The target is an outer membrane protein beta-barrel domain-containing protein from Pedobacter.

Target sequence: MNVLKKLICCLLMVVSINSSAQVAREKGKWGFLLKSNINFFQSSDQNIDVKTDLGWGLGHFYAKKFSNLIALDVEAQVNFERHTLSSKTSNMNLKLRDVNIAVPLKLKIRLYKELSLITGAEYLHVINKQKEELKLQNNNYLGLVGAGYAIKFKHFTGVPEISYRLGLNNALSTSPLHNYNLKRSAVTFGIKIM

Starting nanobody, numbered sequentially along its chain: QVKLQESGGGLVQPGESLTLSCAVSVRLTNNMFLGWYRQAPGKQREMVASIGPNGNTNYLDSVKGRFTVSRDNTKNTVKLQMNSLKPEDTAIYYCNALLLTKSDPESYWGQGTQVTVSS

The two are predicted to dock like this:
């Protein structure tokens, strides 16, 4: 909670500073996105063999450029995700799936030409029914870092992005596995069209 | 395939103790998480206590320190020792087995046993 609040406050201050000085003339752009995820849980328990699984999602975003250096993206996504966890001692798998709504807030910092660094925070809400003995946390908070590259076409811009998304809270709510304090994480590849 | 039978429920006064027992029809293995859930009238079923194959336990905050879950692999039983019972502990208590498999996990439930703590 405290880390996410600090990140949000920093992003809001950057927006406020740039808005007052430079951005009155820049219009925001709307677009859509597709993404795929390589999902995994992070755990410190040596008896848990953390495996990857796949997810995908789609959504819309609003992008506003505040200067030649700074931009902000707000996204609204629906995601369909799978997760796998296995025990090293039993060679058995636990498979979970979720459908979620996610709202990332991404700060983009231009590094070189069309290349940008991405950092931000994400709120993620699980909306599908879960078995009560294997319940995923409904509300999830993630930090993210990544990079994006703008490719301009005649009538639109495509922006491939890659990011690491790191969960900040326990991924499981009420569960026999809650004590493992598993953190929701992913490597995400996406493409934005605007 | 896995059958669970709860026993030991009943009517008690506040402050008294009960021991619930759950007989499991198969050998308790290293792929089983076992637990107790309860459902009070008009409420959703909630996990009360669980015990994993390595013996790690997990408890609902409101029962922590009063309830103790244990498993006996030689008798294929899971027990819930309930001390210092309160009227708010009144519920149907269910035994659950969660089996990790090479595919989807399997979940099995007992029929439940009533625990009533009179005010």
């Amino acid at each position: 909670m405290n880390v996410l609040k600090k990140l949000i406050c920093c992003l809001l201050m950057v927006v406020s500073i740039n808005s007052s000085a430079q951005v009155a003339r820049e219009k925001g752009k709307w677009g859509f996105l597709l993404k795929s995820n390589i999902n995994f849980f992070q755990s410190s328990d040596q008896n848990i063999d953390v495996k990857t699984d796949l997810g995908w999602g789609l959504g819309h975003f609003y992008a506003k450029k505040f200067s030649n250096l700074i931009a902000l993206d707000v996204e609204a996504q629906v995601n369909f995700e799978r997760h796998t966890l296995s025990s090293k001692t039993s060679n058995m798998n636990l498979k979970l799936r979720d459908v979620n709504i996610a709202v990332p807030l991404k700060l983009k910092i231009r590094l070189y030409k069309e290349l940008s660094l991405i950092t931000g925070a994400e709120y993620l809400h699980v909306i599908n029914k879960q078995k009560e003995e294997l319940k995923l946390q409904n509300n999830n908070y993630l930090g993210l870092v990544g990079a994006g590259y703008a490719i301009k076409f005649k009538h639109f811009t495509g922006v491939p992005e890659i990011s690491y998304r790191l969960g900040l809270n326990n991924a499981l709510s009420t569960s026999p596995l809650h004590n493992y304090n598993l953190k929701r994480s992913a490597v995400t590849f996406g493409i934005k069209i605007m | 395939q896995v059958k669970l039978q709860e026993s030991g429920g009943g009517l008690v006064q506040p402050g008294e103790s009960l021991t619930l027992s759950c007989a499991v029809s198969v050998r308790l293995t290293n792929n089983m998480f076992l637990g107790w859930y309860r459902q009070a009238p008009g409420k959703q079923r909630e996990m009360v206590a669980s015990i994993g194959p390595n013996g790690n336990t997990n408890y609902l905050d409101s029962v922590k320190g009063r309830f103790t879950v244990s498993r006996d692999n030689t008798k294929n039983t899971v027990k819930l020792q309930m001390n210092s019972l309160k009227p708010e502990d009144t519920a149907i208590y269910y035994c659950n087995a969660l089996l990790l498999t090479k595919s989807d996990p399997e979940s099995y439930w007992g029929q439940g046993t009533q625990v009533t703590v009179s005010s």

Every structure and binding effect described here is computed rather than measured.

Step 1. Would swapping the starting design for the P105F variant improve predicted binding?

Result: Yes, an improvement, and the variant becomes the running best. In the binder's CDR3, proline touches the target's L94 and L134. Phenylalanine gives up L94 but lies against K131, E133 and L134, probably covering their nonpolar portions with its broad ring. Contacts also shift elsewhere, with binder M47 and L98 gaining target P176.

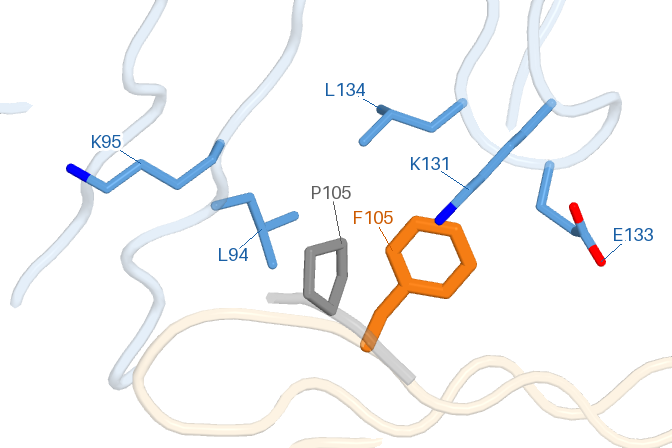
P105F beside target L94, K131, E133 and L134, with the old side chain gray, the new one orange and target residues blue. Dashes in these pictures mark polar contacts in a single prediction; a bond that most other predictions lack is treated as absent in the text.

Step 2. Would the D104G, S107A variant be predicted to bind less well than the running best?

Result: Yes, less well. Both mutations lie in CDR3, where position 104 only grazes the target either way. Alanine 107 still touches target E133 but loses serine's hydrogen bond to it. That loss is a plausible cause, though glycine may also loosen the loop.

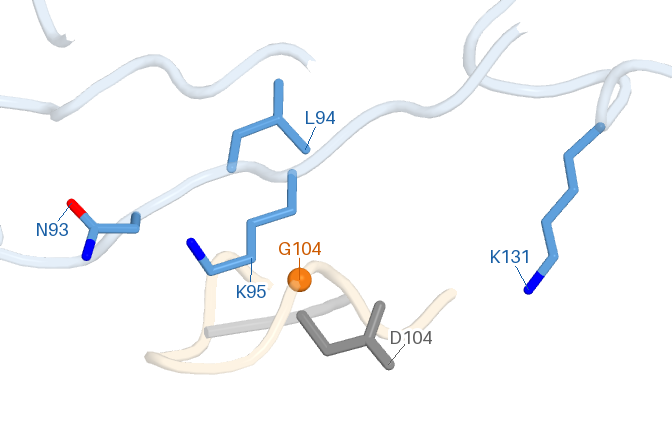
D104G near target N93, L94, K95 and K131.

Step 3. Claim: the S107D variant and the running best have about equal predicted affinity. True or false?

Result: False; the variant is predicted to bind far worse and has no reliable placement on the target. Aspartate replaces a hydrogen-bond donor to target E133 with a negative charge, which the glutamate would likely repel.

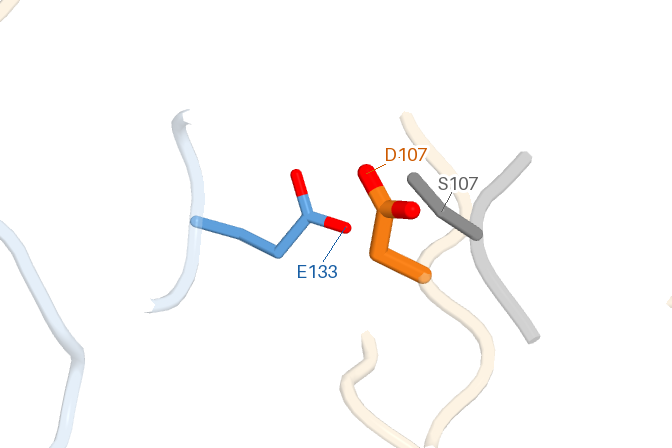
S107D with target E133.

Step 4. How does the L100T variant compare with the running best in predicted affinity?

Result: It matches closely, and leucine stays. Both side chains at this CDR3 position touch target M92, so the smaller, more polar threonine apparently suffices for that contact.

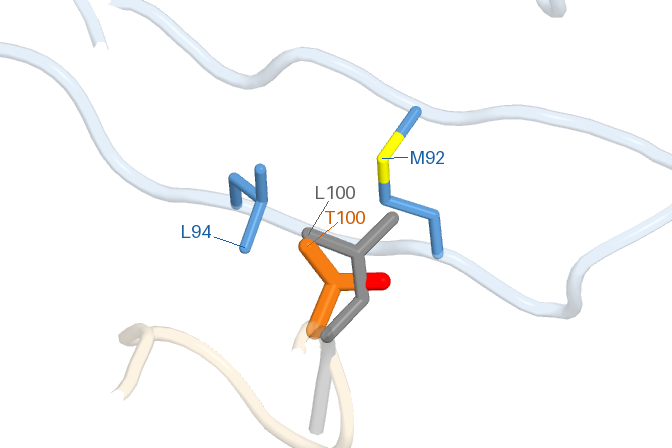
L100T near target M92 and L94.

Step 5. Is the S103N variant expected to bind better or worse than the running best?

Result: Neither, about the same, so it is not kept. The CDR3 serine skims target N93, L94 and K95, while asparagine hydrogen-bonds to N93. The new bond may merely replace bonds to water.

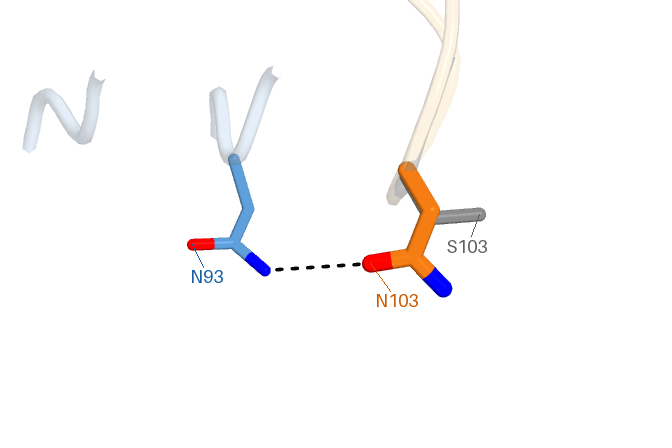
S103N with target N93.

Step 6. Would moving to the T57P, S103Y variant improve predicted binding?

Result: Yes, and both mutations join the running best. Tyrosine 103 rests against target N93, which serine only skimmed. In CDR2, proline 57 preserves threonine's backbone hydrogen bond to target N179 and may stiffen the loop. Either mutation could account for the gain.

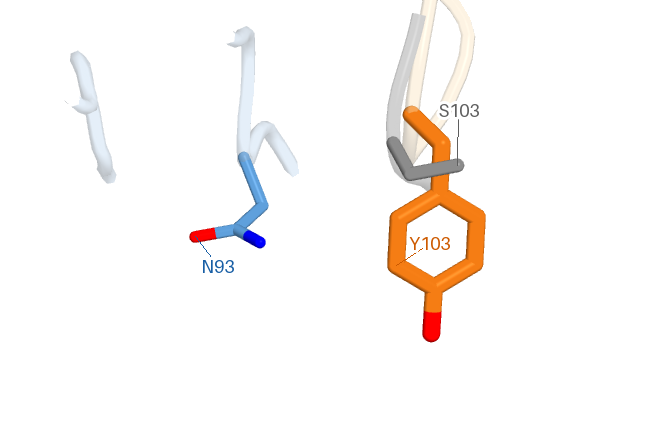
S103Y with target N93.

Step 7. Would the S107N variant be predicted to bind less well than the running best?

Result: Yes, far less well, with no dependable binding position. Asparagine is neutral and could in principle donate a hydrogen bond to target E133, as serine does. Charge alone therefore cannot explain this site's sensitivity; size and geometry probably matter too.

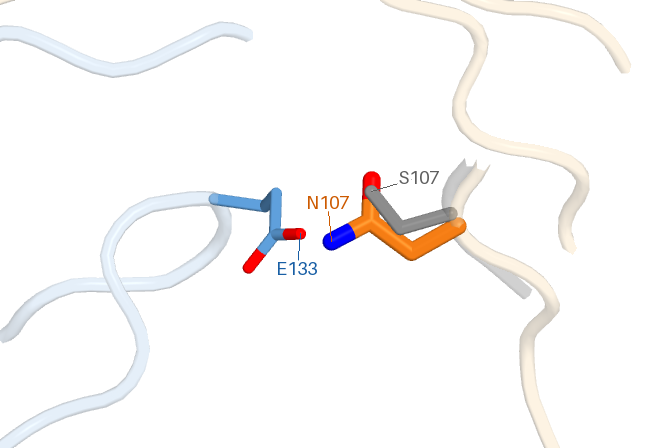
S107N with target E133, the variant laid onto the earlier design's pose.

Step 8. Claim: the L98M variant and the running best have about equal predicted affinity. True or false?

Result: False; the variant is predicted to bind better and becomes the running best. Both CDR3 side chains touch target E133 and P176, so the contacts do not explain the gain. Flexible, unbranched methionine may settle between them more easily.

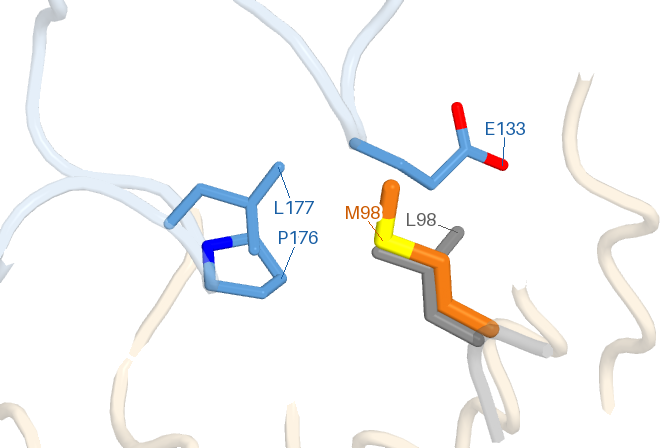
L98M among target E133, P176 and L177.

Step 9. How does the F105L variant compare with the running best in predicted affinity?

Result: It falls short. Leucine retains target E133 and L134 but no longer reaches K131. This suggests that the position benefits from the ring's breadth as well as its hydrophobicity.

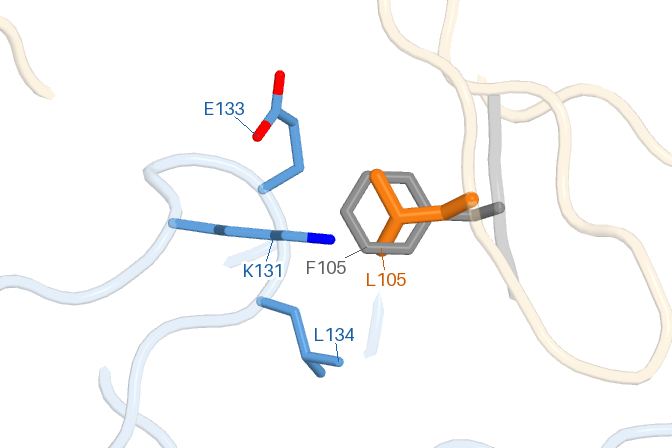
F105L beside target K131, E133 and L134.

Step 10. Is the F33Y, L100I variant expected to bind better or worse than the running best?

Result: Better, and both mutations are carried forward. In CDR1, tyrosine 33 keeps phenylalanine's contacts with target P176 and L177 and adds a hydrogen bond to Y180. Isoleucine 100 extends leucine's contact with target M92 to the hydrophobic L94 and L177, and binder K102 gains target N91. Both mutations look useful, but their shares cannot be separated.

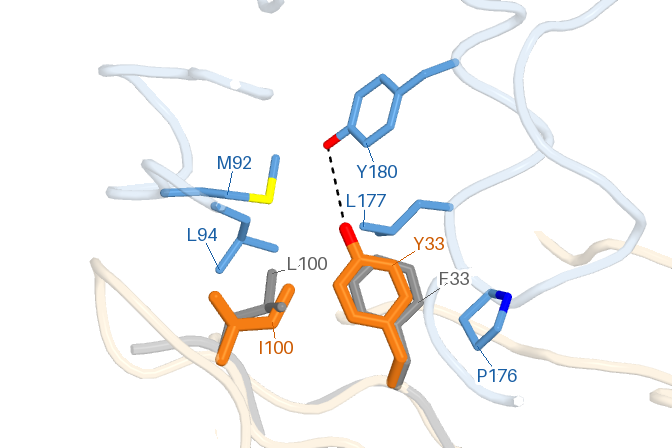
F33Y and L100I with target M92, L94, P176, L177 and Y180.

Step 11. Would swapping the running best for the F105K variant improve predicted binding?

Result: No, a large setback. Lysine forms a salt bridge with target E133 and still touches L134, but loses K131. The ion pair apparently cannot replace the ring's packing, and the positive charge may sit poorly near target K131.

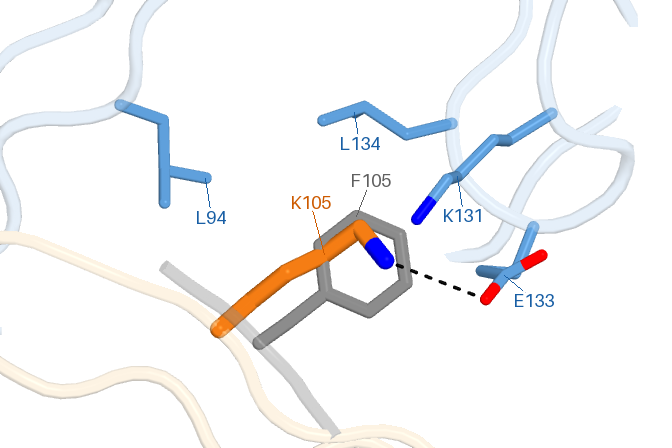
F105K near target L94, K131, E133 and L134.

Step 12. Would the P57L, S107K variant be predicted to bind less well than the running best?

Result: Yes, far less well, and how it docks is uncertain. Lysine 107 offers a charge complementary to target E133 but is much longer than serine. Earlier substitutions make 107 the likelier culprit, though replacing proline 57, whose backbone bonds to target N179, may contribute.

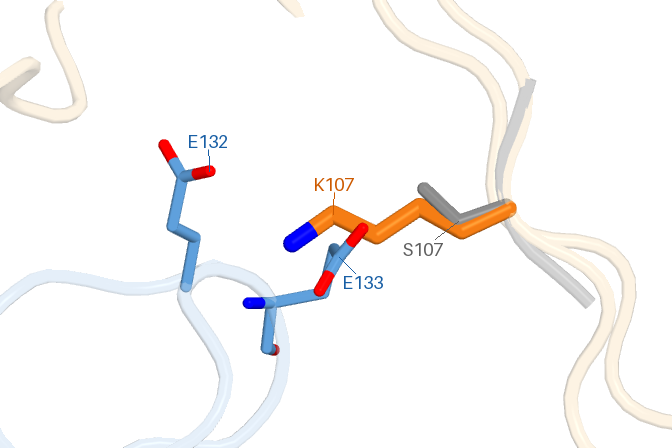
S107K near target E132 and E133, the variant laid onto the earlier design's pose.

Step 13. Claim: the Y33V, Y103W variant and the running best have about equal predicted affinity. True or false?

Result: False; the variant is predicted to bind far worse. Valine 33 only brushes target P176, losing L177 and the hydrogen bond to Y180. Tryptophan 103 keeps tyrosine's contact with target N93, although binder K102 loses N91. The shrunken side chain at 33 is the more evident suspect, but it is not tested alone.

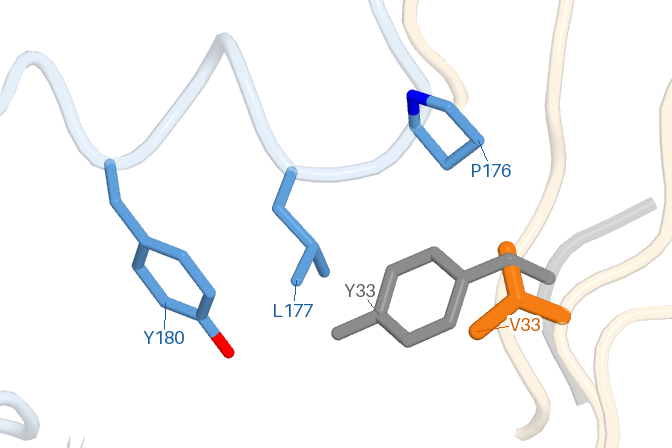
Y33V near target P176, L177 and Y180.

Step 14. How does the I100M, Y103D variant compare with the running best in predicted affinity?

Result: It falls short. Methionine 100 holds target L94 and L177 but loses M92, and aspartate 103 makes only glancing contact with N93. Binder K102 loses both N91 and its backbone hydrogen bond to N93. A new salt bridge from binder D104 to target K131 seemingly cannot offset this weaker hold on the strand.

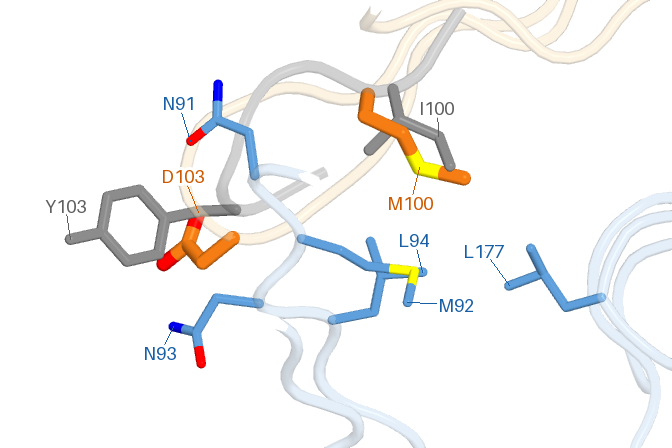
I100M and Y103D with target N91, M92, N93, L94 and L177.

Step 15. Is the N58F, D104M variant expected to bind better or worse than the running best?

Result: Far worse, with no trustworthy bound arrangement. In CDR2, asparagine 58 hydrogen-bonds to the backbone of target S175 and touches N179. Phenylalanine is bulkier, and its side chain cannot make that bond. Since D104 has little target contact, position 58 is the likelier cause, though the pairing leaves doubt.

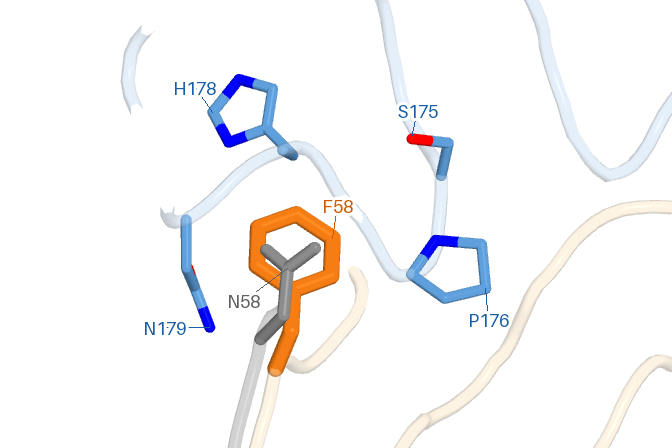
N58F near target S175, P176, H178 and N179.

Step 16. Would moving to the Y33H, M98F variant improve predicted binding?

Result: No, a large setback. Histidine 33 keeps only target P176, losing L177 and Y180. Phenylalanine 98 adds L177 to methionine's contacts, while binder S50 loses P176. The shorter reach at 33, crowding at 98, or both could be responsible.

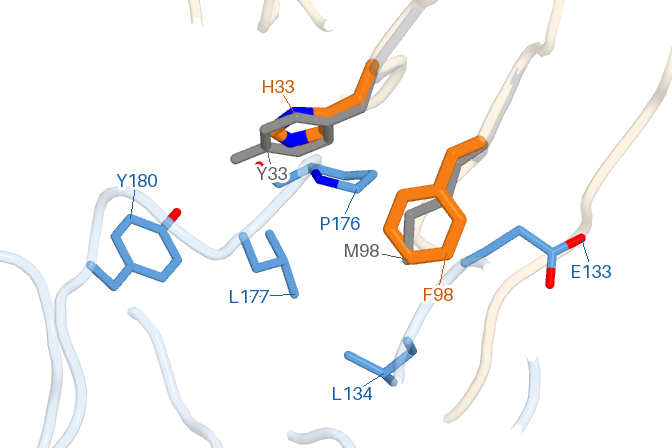
Y33H and M98F with target E133, L134, P176, L177 and Y180.

The best design overall comes from step 10. It carries F33Y, T57P, L98M, L100I, S103Y and P105F, and is predicted to bind far better than the start.

Final sequence: QVKLQESGGGLVQPGESLTLSCAVSVRLTNNMYLGWYRQAPGKQREMVASIGPNGNPNYLDSVKGRFTVSRDNTKNTVKLQMNSLKPEDTAIYYCNAMLITKYDFESYWGQGTQVTVSS

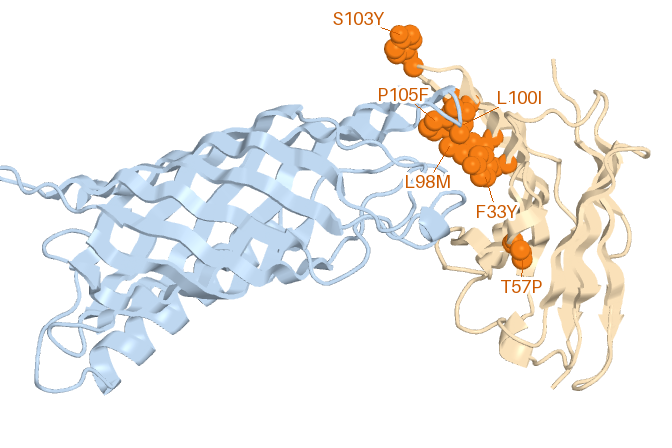
The final complex, with the target pale blue, the binder pale orange and side chains that differ from the start as orange spheres.

The predictions favor a binder that spans three stretches of this target. At the K131–L134 loop, they favor a broad aromatic at binder position 105 and a small serine at 107 bonding to E133, with framework Y37, R45 and W109 meeting E132. Along T174–Y180, they favor tyrosine at 33, methionine at 98 and asparagine at 58, alongside a backbone hydrogen bond from 57. At the N91–L94 strand, they favor isoleucine at 100, tyrosine at 103 and an intact backbone bond from K102. Support for positions 33, 57, 58, 100 and 103 rests on paired mutations and is less certain.

The predictions argue against replacing S107, giving up the ring at 105, shortening Y33 or putting a bulky hydrophobe at 58. They also caution against trading close packing for charge, since the variants that gain a salt bridge while losing other contacts fare worse.